A tryptophan sits on one strand of the Rhizobium invasion associated locus B (IalB) protein, amid a surface of small, greasy and charged side chains. That surface is the target of a 67-residue helical minibinder.

Target sequence: MQKFDDWYYRCIDGKAADGAALTSCEVAQIATVKQGDQDVNILTLAVAKVLAPTATDKKATKQPASELVLTTLVPLNMYLPAGISIDASDKQVVQLAYRNCNQAGCWAQQKLDAKMVSALSKAADGTGHVQMMNGQKVNIKFSLKGLSAALDALQKAASN

Starting binder: SSEEDERIFFMIFKFRAIIFLEDNGYLGEDSDLDEEEVMNMNEEELMQLMQKYYDRYMKELEEEEQQ

Folding the sequences together gives this model.
Amino acid sequence: MQKFDDWYYRCIDGKAADGAALTSCEVAQIATVKQGDQDVNILTLAVAKVLAPTATDKKATKQPASELVLTTLVPLNMYLPAGISIDASDKQVVQLAYRNCNQAGCWAQQKLDAKMVSALSKAADGTGHVQMMNGQKVNIKFSLKGLSAALDALQKAASN
Amino acid sequence: SSEEDERIFFMIFKFRAIIFLEDNGYLGEDSDLDEEEVMNMNEEELMQLMQKYYDRYMKELEEEEQQ
């Protein structure tokens, strides 16, 4: 697993008998907060290339368009309607809606457009904002240092 | 540790895989695959699964283009 300042980069290769194997690459960071005497892993962020949307959005190409998608994981007991918001420096740049929860936590996903990527790439510091079921709002600081270089590596990797 | 971080990152990949499978109708009530099975897979199992369904997705997309 390679690291670009504060962001990890990894790839997983599929095995195919007679053809090009599927490769899945991602860029990720785990952010913690202090809760009393403990550090708690509260926000995991990962960016990956994913397959294009369903056929209703696509015409006449045999290769789906690759796009960057941010996936986030938070613990259980979140107020789901609030979603997750991400700031670059002091400006909100991404809003994510939750997809599902299971024993590992709640996750949300958002497609990243060029403006979002630019804003995240220009900043050194990020903040995630979540709301707990009890109404408490939690702000989770994380680093954007190395994200631009890690995304560059991700864009050059084989499609997953 | 870096090993624990790798486990967490692999869990994120599982969530992306589940989203792809759900959005394309490959997971759930009319399928022999459910979310719990995916969550219990190791890395090799998950990549084999994703290769299978990616190939199926691409074949279905090609068939629609030929109509």

The tryptophan is the target's Trp107, and at the outset the binder's first helix lies against it and the neighbouring strands. Every structure and outcome here is computed, and only experiments could confirm them. Each mutant is built on and compared with the reference, the best design up to that point.

## Position 9

The binder's Phe9, in helix 1, spreads over the target's Met1, Tyr8, Arg10, Ala28, Ile30 and Thr44. What is F9A likely to do to binding? Likely diminish it. The mutant finds no reliable placement on the target. This pose probably leans on the ring, and a lone methyl group cannot cover the same ground.

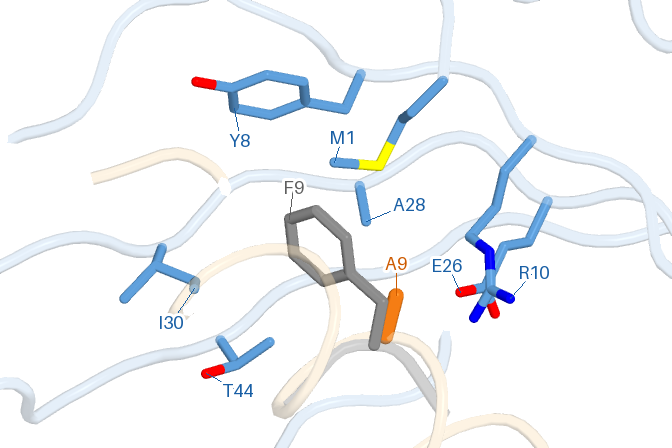
F9A laid onto the earlier pose near the target's Tyr8, Arg10, Ile30 and Thr44, with the old side chain gray, the new one orange and target residues blue. Only one of the repeated predictions is pictured each time, with dashes for its possible hydrogen bonds; some don't hold up in repeat predictions, and the text doesn't count them.

## Position 13

One turn along, the binder's Phe13 rests on the target's Ile12 and Ser24. What is the verdict on F13V? No real change in predicted binding. The binder docks differently, with the valine only grazing the target's Ala104, so the tie says little about how valine would serve in the original pose. The reference stays.

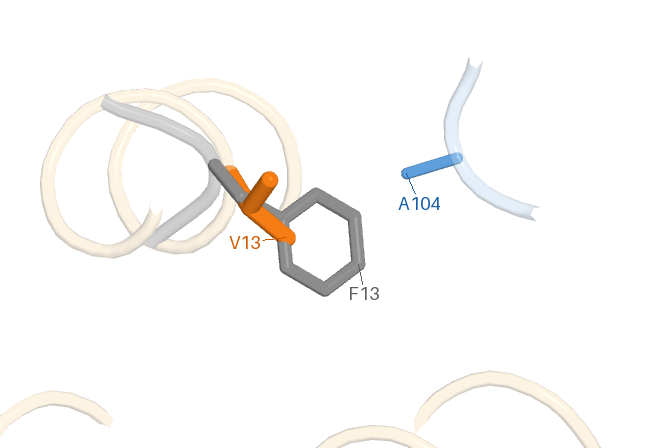
F13V beside the target's Ala104, with the old binder laid onto the new pose.

## Position 6

The binder's Glu6 brushes the target's Met1 and Arg10. Does E6K reduce affinity? Yes, it is predicted to, and no dependable pose emerges. Although the original contact is faint, putting a positive charge in place of a negative one near an arginine may turn attraction into repulsion.

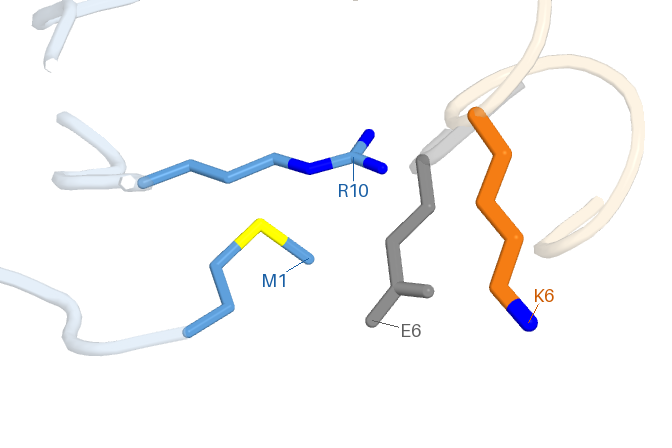
E6K near the target's Met1 and Arg10.

## Position 12

The binder's Ile12 sits on a patch formed by the target's Thr44, Ala46, Thr71 and Leu73. Is the I12F mutant going to bind worse? No, it is predicted to bind better, and it becomes the reference. Phenylalanine meets the same residues, and its broad ring plausibly covers these short side chains more fully. The pose shifts too: the binder's Ile8 loses its packing on the target's Ile30, and the binder's Phe9 leaves the target's Met1 and Tyr8.

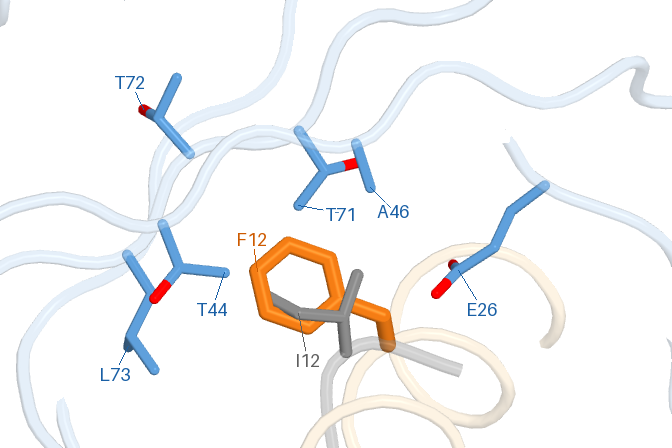
I12F with the target's Thr44, Ala46, Thr71 and Leu73.

## Positions 23 and 50

The binder's Asp23 forms a salt bridge with the target's Lys111, while its Met50, in helix 3, just reaches the target's Leu22. Would D23E+M50V make the binder better? Probably not; it looks far worse, with no trustworthy pose. The longer acid might misalign the bridge, or valine, a poor helix former, might unsettle helix 3. The two effects cannot be separated.

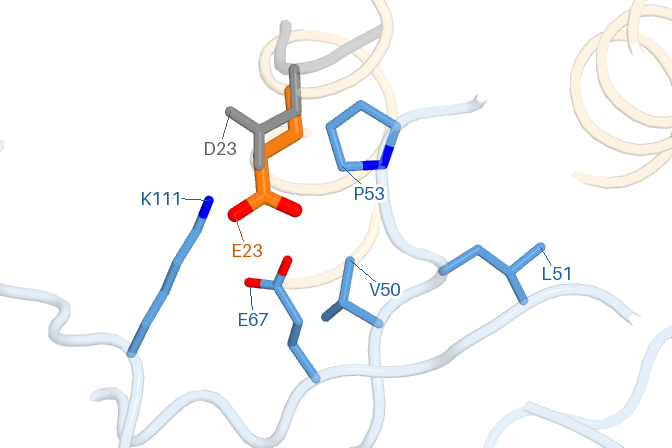
D23E laid onto the earlier pose, near the target's Glu67 and Lys111.

## Position 15

The binder's Phe15 lies against the target's Thr71, Leu73 and Trp107, with a backbone hydrogen bond to Gln109. What should we expect from F15M? Weaker binding is predicted. The binder shifts, and the methionine lands by the target's Arg10, Ile12, Ser24, Cys25 and Glu26. The binder's Glu4 also comes near the target's Glu67, a like charge. The loss may reflect this displaced pose more than any unsuitability of methionine itself.

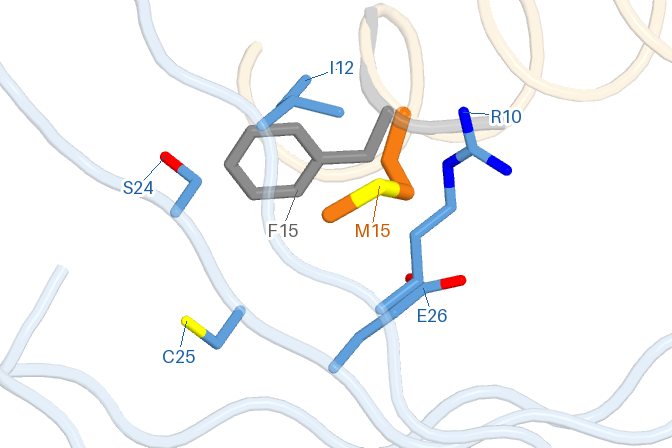
F15M among the target's Arg10, Ile12, Ser24, Cys25 and Glu26, with the old binder laid onto the new pose.

## Positions 12, 15 and 61

The binder's Phe12 and Phe15 together cover the target from Thr44 to Trp107, and its Leu61, in helix 3, touches the target's Thr54 and Pro64. What is the verdict on F12L+F15L+L61K? Unfavorable: predicted binding weakens, and no pose is convincing. Shrinking both rings while charging a greasy contact may remove too much nonpolar packing, though no single mutation can be blamed.

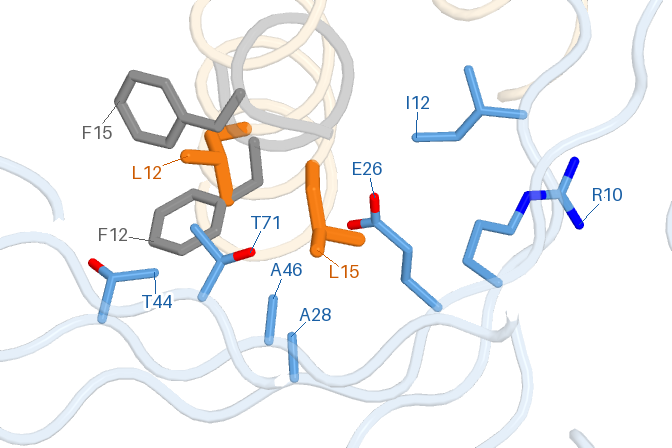
F12L+F15L near the target's Thr44, Ala46 and Thr71.

## Positions 9, 22 and 54

The binder's Phe9 now contacts the target's Arg10, Cys11, Ile12 and Glu26. Its Glu22 pairs with the target's Arg99, and its Tyr54 leans on the target's Leu51. Does F9I+E22M+Y54I lower affinity? Yes, according to the prediction. In a different pose, Ile9 meets the target's Trp107, Met22 skims the target's Tyr8, and Ile54 has no lasting partner. Losing a salt bridge along with two aromatic rings may leave too little to hold the earlier placement.

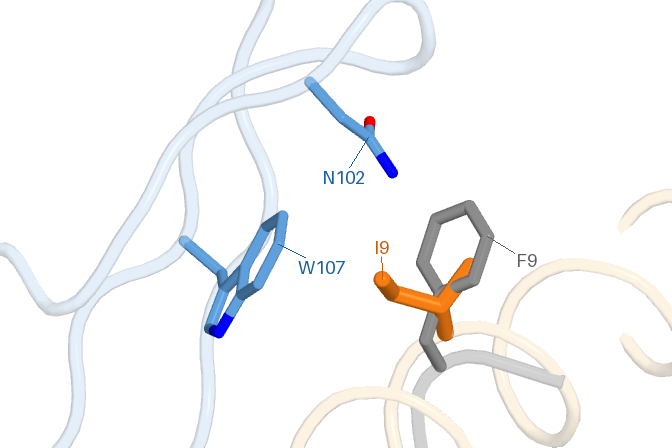
F9I near the target's Asn102 and Trp107, with the old binder laid onto the new pose.

## Positions 5, 6 and 20

The binder's Asp5 has a backbone hydrogen bond with the target's Arg10, which its Glu6 lightly touches, and its Phe20 rests on the target's Leu51. Will D5N+E6I+F20Y bind worse? No, it is expected to bind about equally, and the reference is kept. The pose shifts, bringing Asn5 against the target's Arg99, while Ile6 and Tyr20 make no consistent contact. These contacts do not explain the tie.

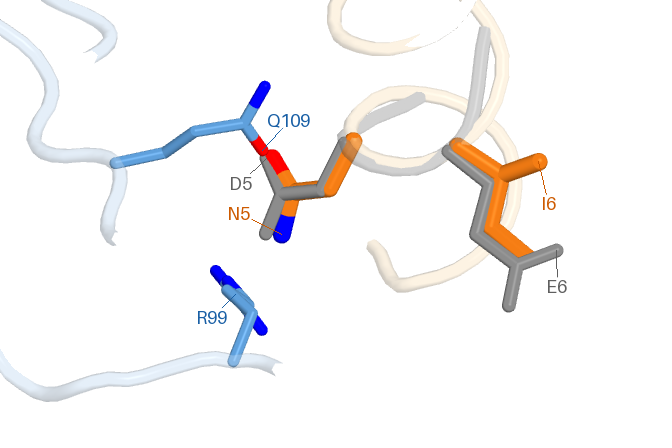
D5N+E6I near the target's Arg99 and Gln109, with the old binder laid onto the new pose.

## Positions 8, 9 and 51

The binder's Ile8 grazes the target's Ile30, Asn41 and Thr44, its Phe9 lies by the target's Arg10 and neighbours, and its Gln51, in helix 3, scarcely reaches the target's Leu22. Would I8M+F9A+Q51I improve binding? Probably, yes, and this mutant becomes the reference.

With a shift in pose, Met8 settles on the target's Leu73, Ala9 stays on Arg10, and Ile51 nestles against the target's Lys15, Ala16, Ala20 and Ala21, a largely nonpolar surface that should suit it. The binder's Gln48 also gains a hydrogen bond to the backbone of the target's Lys15. The credit belongs to the set. F9A alone hurt the starting design, so its effect seems to depend on the surrounding residues and pose.

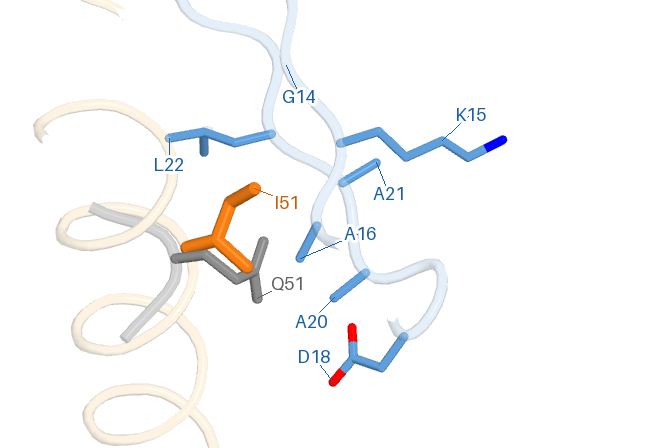
Q51I against the target's Lys15, Ala16, Ala20 and Ala21.

## Positions 15 and 57

The binder's Phe15 now touches the target's Thr71 and Trp107, and its Tyr57 touches the target's Pro53. What is F15M+Y57F likely to do to binding? Likely enhance it, and both mutations are carried forward.

Met15 keeps the backbone hydrogen bond to the target's Gln109 and fits among Thr71, Arg99, Trp107 and Gln109. The binder's Met11 and Phe12 gain contact with the target's Trp107, while Phe57 shows no stable contact. A flexible chain may let the helix settle around the tryptophan. Since F15M alone lost earlier, the gain may depend on Y57F or on the mutations adopted in between.

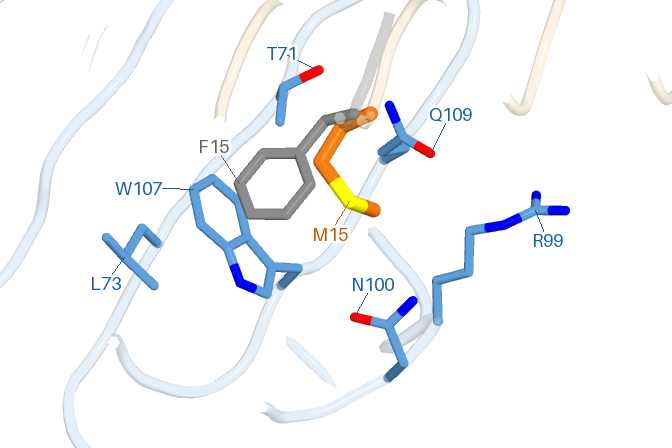
F15M among the target's Thr71, Arg99, Trp107 and Gln109.

## Position 54

The binder's Tyr54 lies against the target's Pro53. What is the verdict on Y54E? Strongly unfavorable: much weaker predicted binding. The glutamate holds on to nothing, and the pose shifts, breaking contacts with the target's Leu22, Asn100 and Asn102. A ring can shelter a nonpolar surface as a carboxylate cannot, so the tyrosine probably helps seat helix 3.

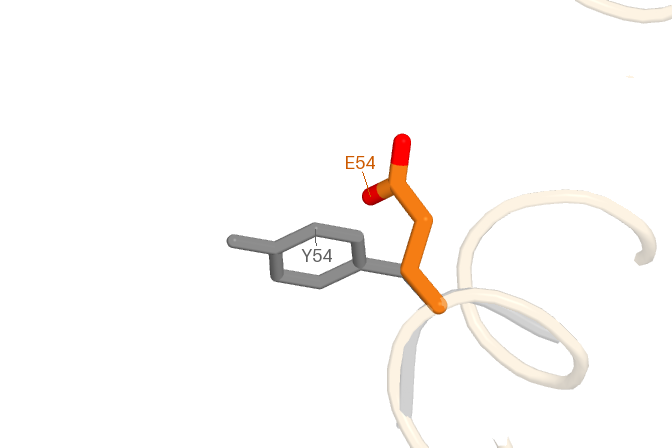
Y54E with the old binder laid onto the new pose, where no target residue is close enough to be drawn.

## Position 55

Next door, the binder's Asp55 has no regular partner on the target. Does D55K reduce affinity? No, it is predicted to raise it, giving a new reference. The lysine forms a salt bridge with Asp18, in a target loop, and lies along Ala20. Reversing the charge probably turns an unhelpful acid into a complementary partner. Elsewhere, the binder's Arg16 and Asn24 gain hydrogen bonds to the target backbone at Ser24 and Leu51 respectively, and its Tyr54 moves from the target's Pro53 to Leu22.

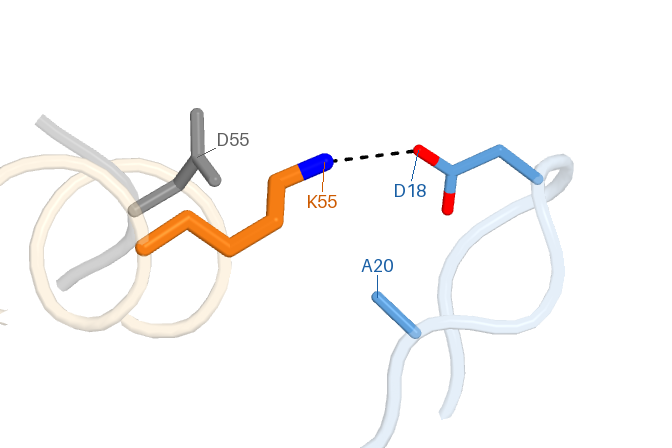
D55K beside the target's Asp18 and Ala20.

## Position 57

In this reference, the binder's Phe57 nestles against the target's Leu51, Ala52 and Pro64. Is the F57H mutant going to bind worse? Yes, the prediction is worse. Histidine makes a hydrogen bond to the backbone of the target's Pro53, but the nonpolar packing goes, as do the backbone bonds that the binder's Arg16 and Asn24 had gained. This corner seems to prefer a greasier ring.

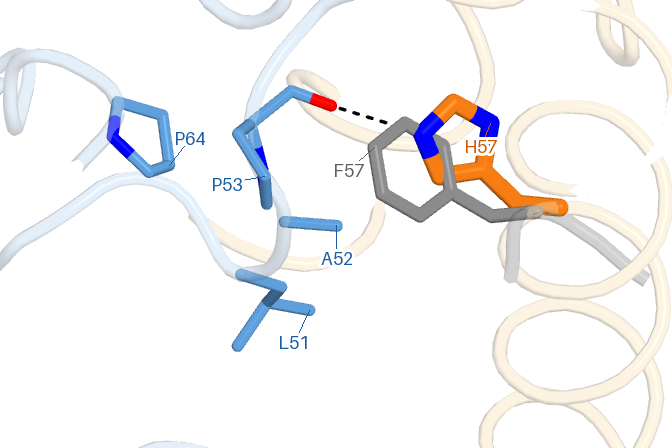
F57H with the target's Leu51, Ala52, Pro53 and Pro64.

## Positions 18 and 55

The binder's Ile18 leans on the target's Arg99, and its Lys55 pairs with the target's Asp18. Would I18A+K55I make the binder better? Probably not; it looks far worse, and no credible pose is found. Isoleucine cannot keep the salt bridge and alanine offers the arginine little surface, so both may contribute.

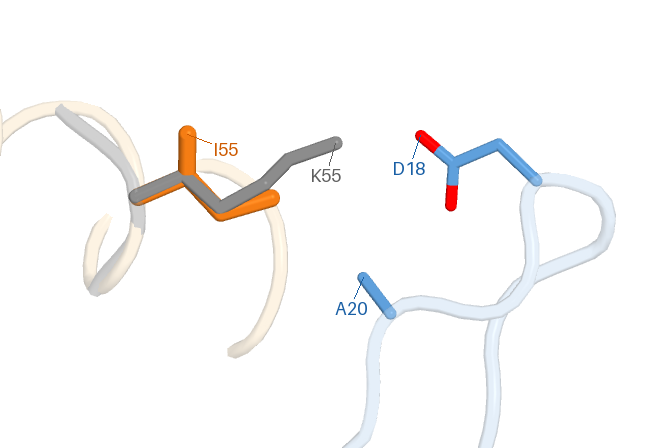
K55I laid onto the earlier pose, near the target's Asp18 and Ala20.

## Position 20

The binder's Phe20 rests on the target's Leu51. What is F20W likely to do to binding? Likely diminish it greatly. The tryptophan touches the target's Ala52 and hydrogen-bonds to its backbone. However, the binder's Arg16 loses its packing on the target's Glu26 and its bond to the Ser24 backbone, and the binder's Ile19 leaves the target's Val50. The larger ring appears to pry its neighbours out of place.

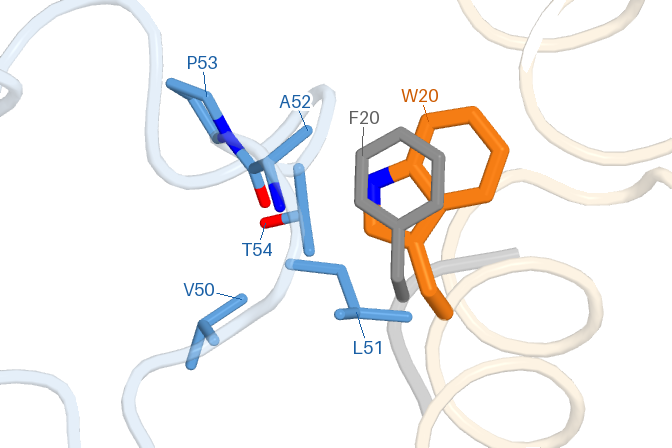
F20W near the target's Val50, Leu51, Ala52 and Pro53.

## Position 15 again

The binder's Met15 is tucked among the target's Thr71, Arg99, Trp107 and Gln109. What is the verdict on M15E? Very unfavorable: predicted binding falls sharply, with no reliable pose. An arginine is nearby, but pairing with it probably cannot repay the cost of stripping water from a carboxylate beside the tryptophan.

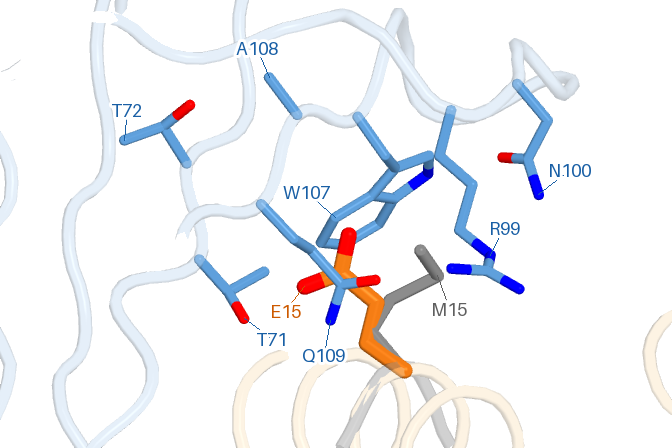
M15E laid onto the earlier pose, among the target's Thr71, Arg99, Trp107 and Gln109.

## Positions 9 and 22

The binder's Ala9 touches the target's Arg10, and its Glu22 forms a salt bridge with the target's Arg99. Does A9E+E22N reduce affinity? Yes, and the predicted drop is large. Glu9 does pair with the target's Arg10, but Asn22 is left without a partner, and the shifted helix loses packing on the target's Thr71, Ala48 and Val50. Trading one salt bridge for another may pull the helix off its seat, though neither mutation is tested alone.

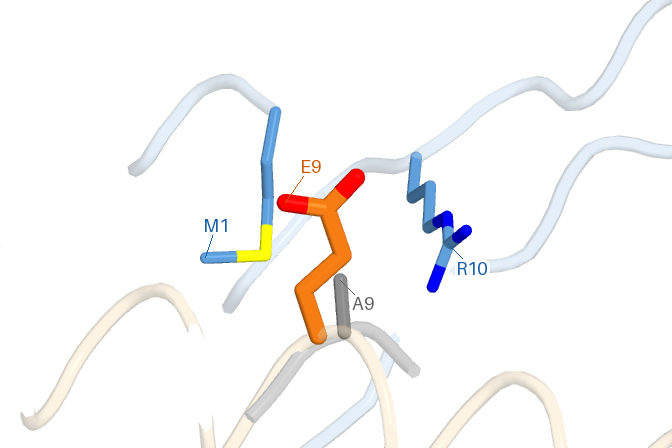
A9E near the target's Met1 and Arg10, with the old binder laid onto the new pose.

## Position 18

The binder's Ile18 lies along the target's Arg99. Will I18V bind worse? No, about equally in the prediction, so the reference stands. Valine only brushes the arginine, and the binder's Ile19 and Glu35 give up some contacts. The extra carbon of isoleucine seems to matter little.

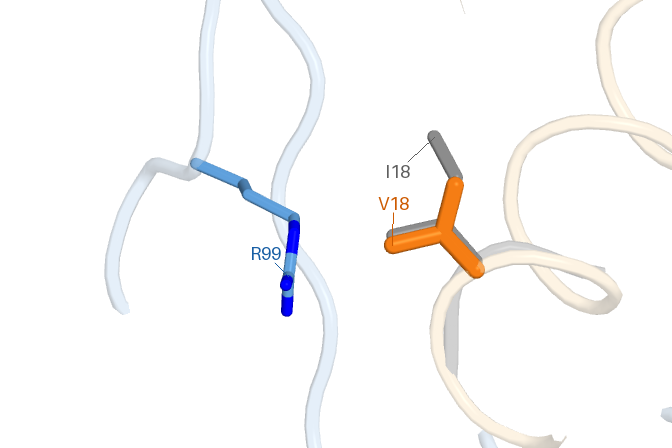
I18V beside the target's Arg99.

## The resulting design

The best design overall is the reference established by D55K. It carries I8M+F9A+I12F+F15M+Q51I+D55K+Y57F, has a confidently modelled interface, and is predicted to bind far better than the start.

Final binder: SSEEDERMAFMFFKMRAIIFLEDNGYLGEDSDLDEEEVMNMNEEELMQLMIKYYKRFMKELEEEEQQ

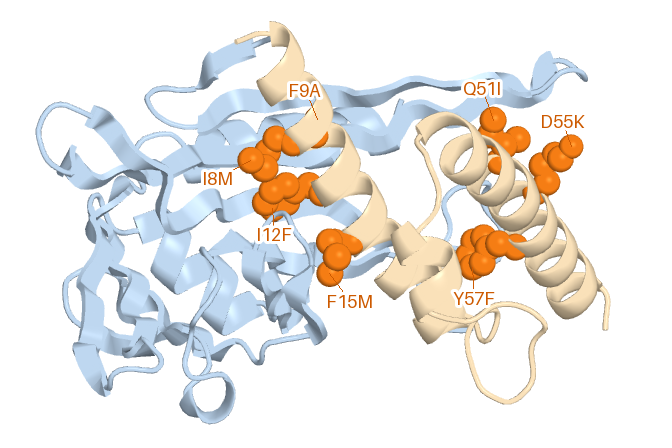
The whole final complex, with the target pale blue, the binder pale orange and side chains that differ from the start as orange spheres.

The predictions favor a nonpolar face on helix 1 laid across the target's strands. Binder position 12 does best with phenylalanine, covering the target's Thr44, Ala46, Thr71, Leu73 and Trp107. Position 15 suits an uncharged, greasy chain beside that tryptophan, methionine in the final setting. Met8, Met11, Phe13, Ile19 and Phe20 extend this binder face, while position 18 accepts isoleucine or valine.

Around that core, the favored design matches charges: the binder's Arg16 with the target's Glu26, Glu22 and Glu35 with Arg99, Asp23 with Lys111, and Lys55 with Asp18. Helix 3 adds further packing, with isoleucine at 51 by the target's Ala16, Ala20 and Leu22, tyrosine at 54 on Leu22, and phenylalanine at 57 against Leu51, Ala52 and Pro64.

The predictions argue against acids at binder positions 15 and 54, tryptophan at 20, histidine at 57 and, in the starting design, lysine at 6. Mutants that give up the salt bridges at 22 or 55 also fare poorly, though always alongside other changes. A new hydrogen bond or ion pair is not favored when it costs the packing around it.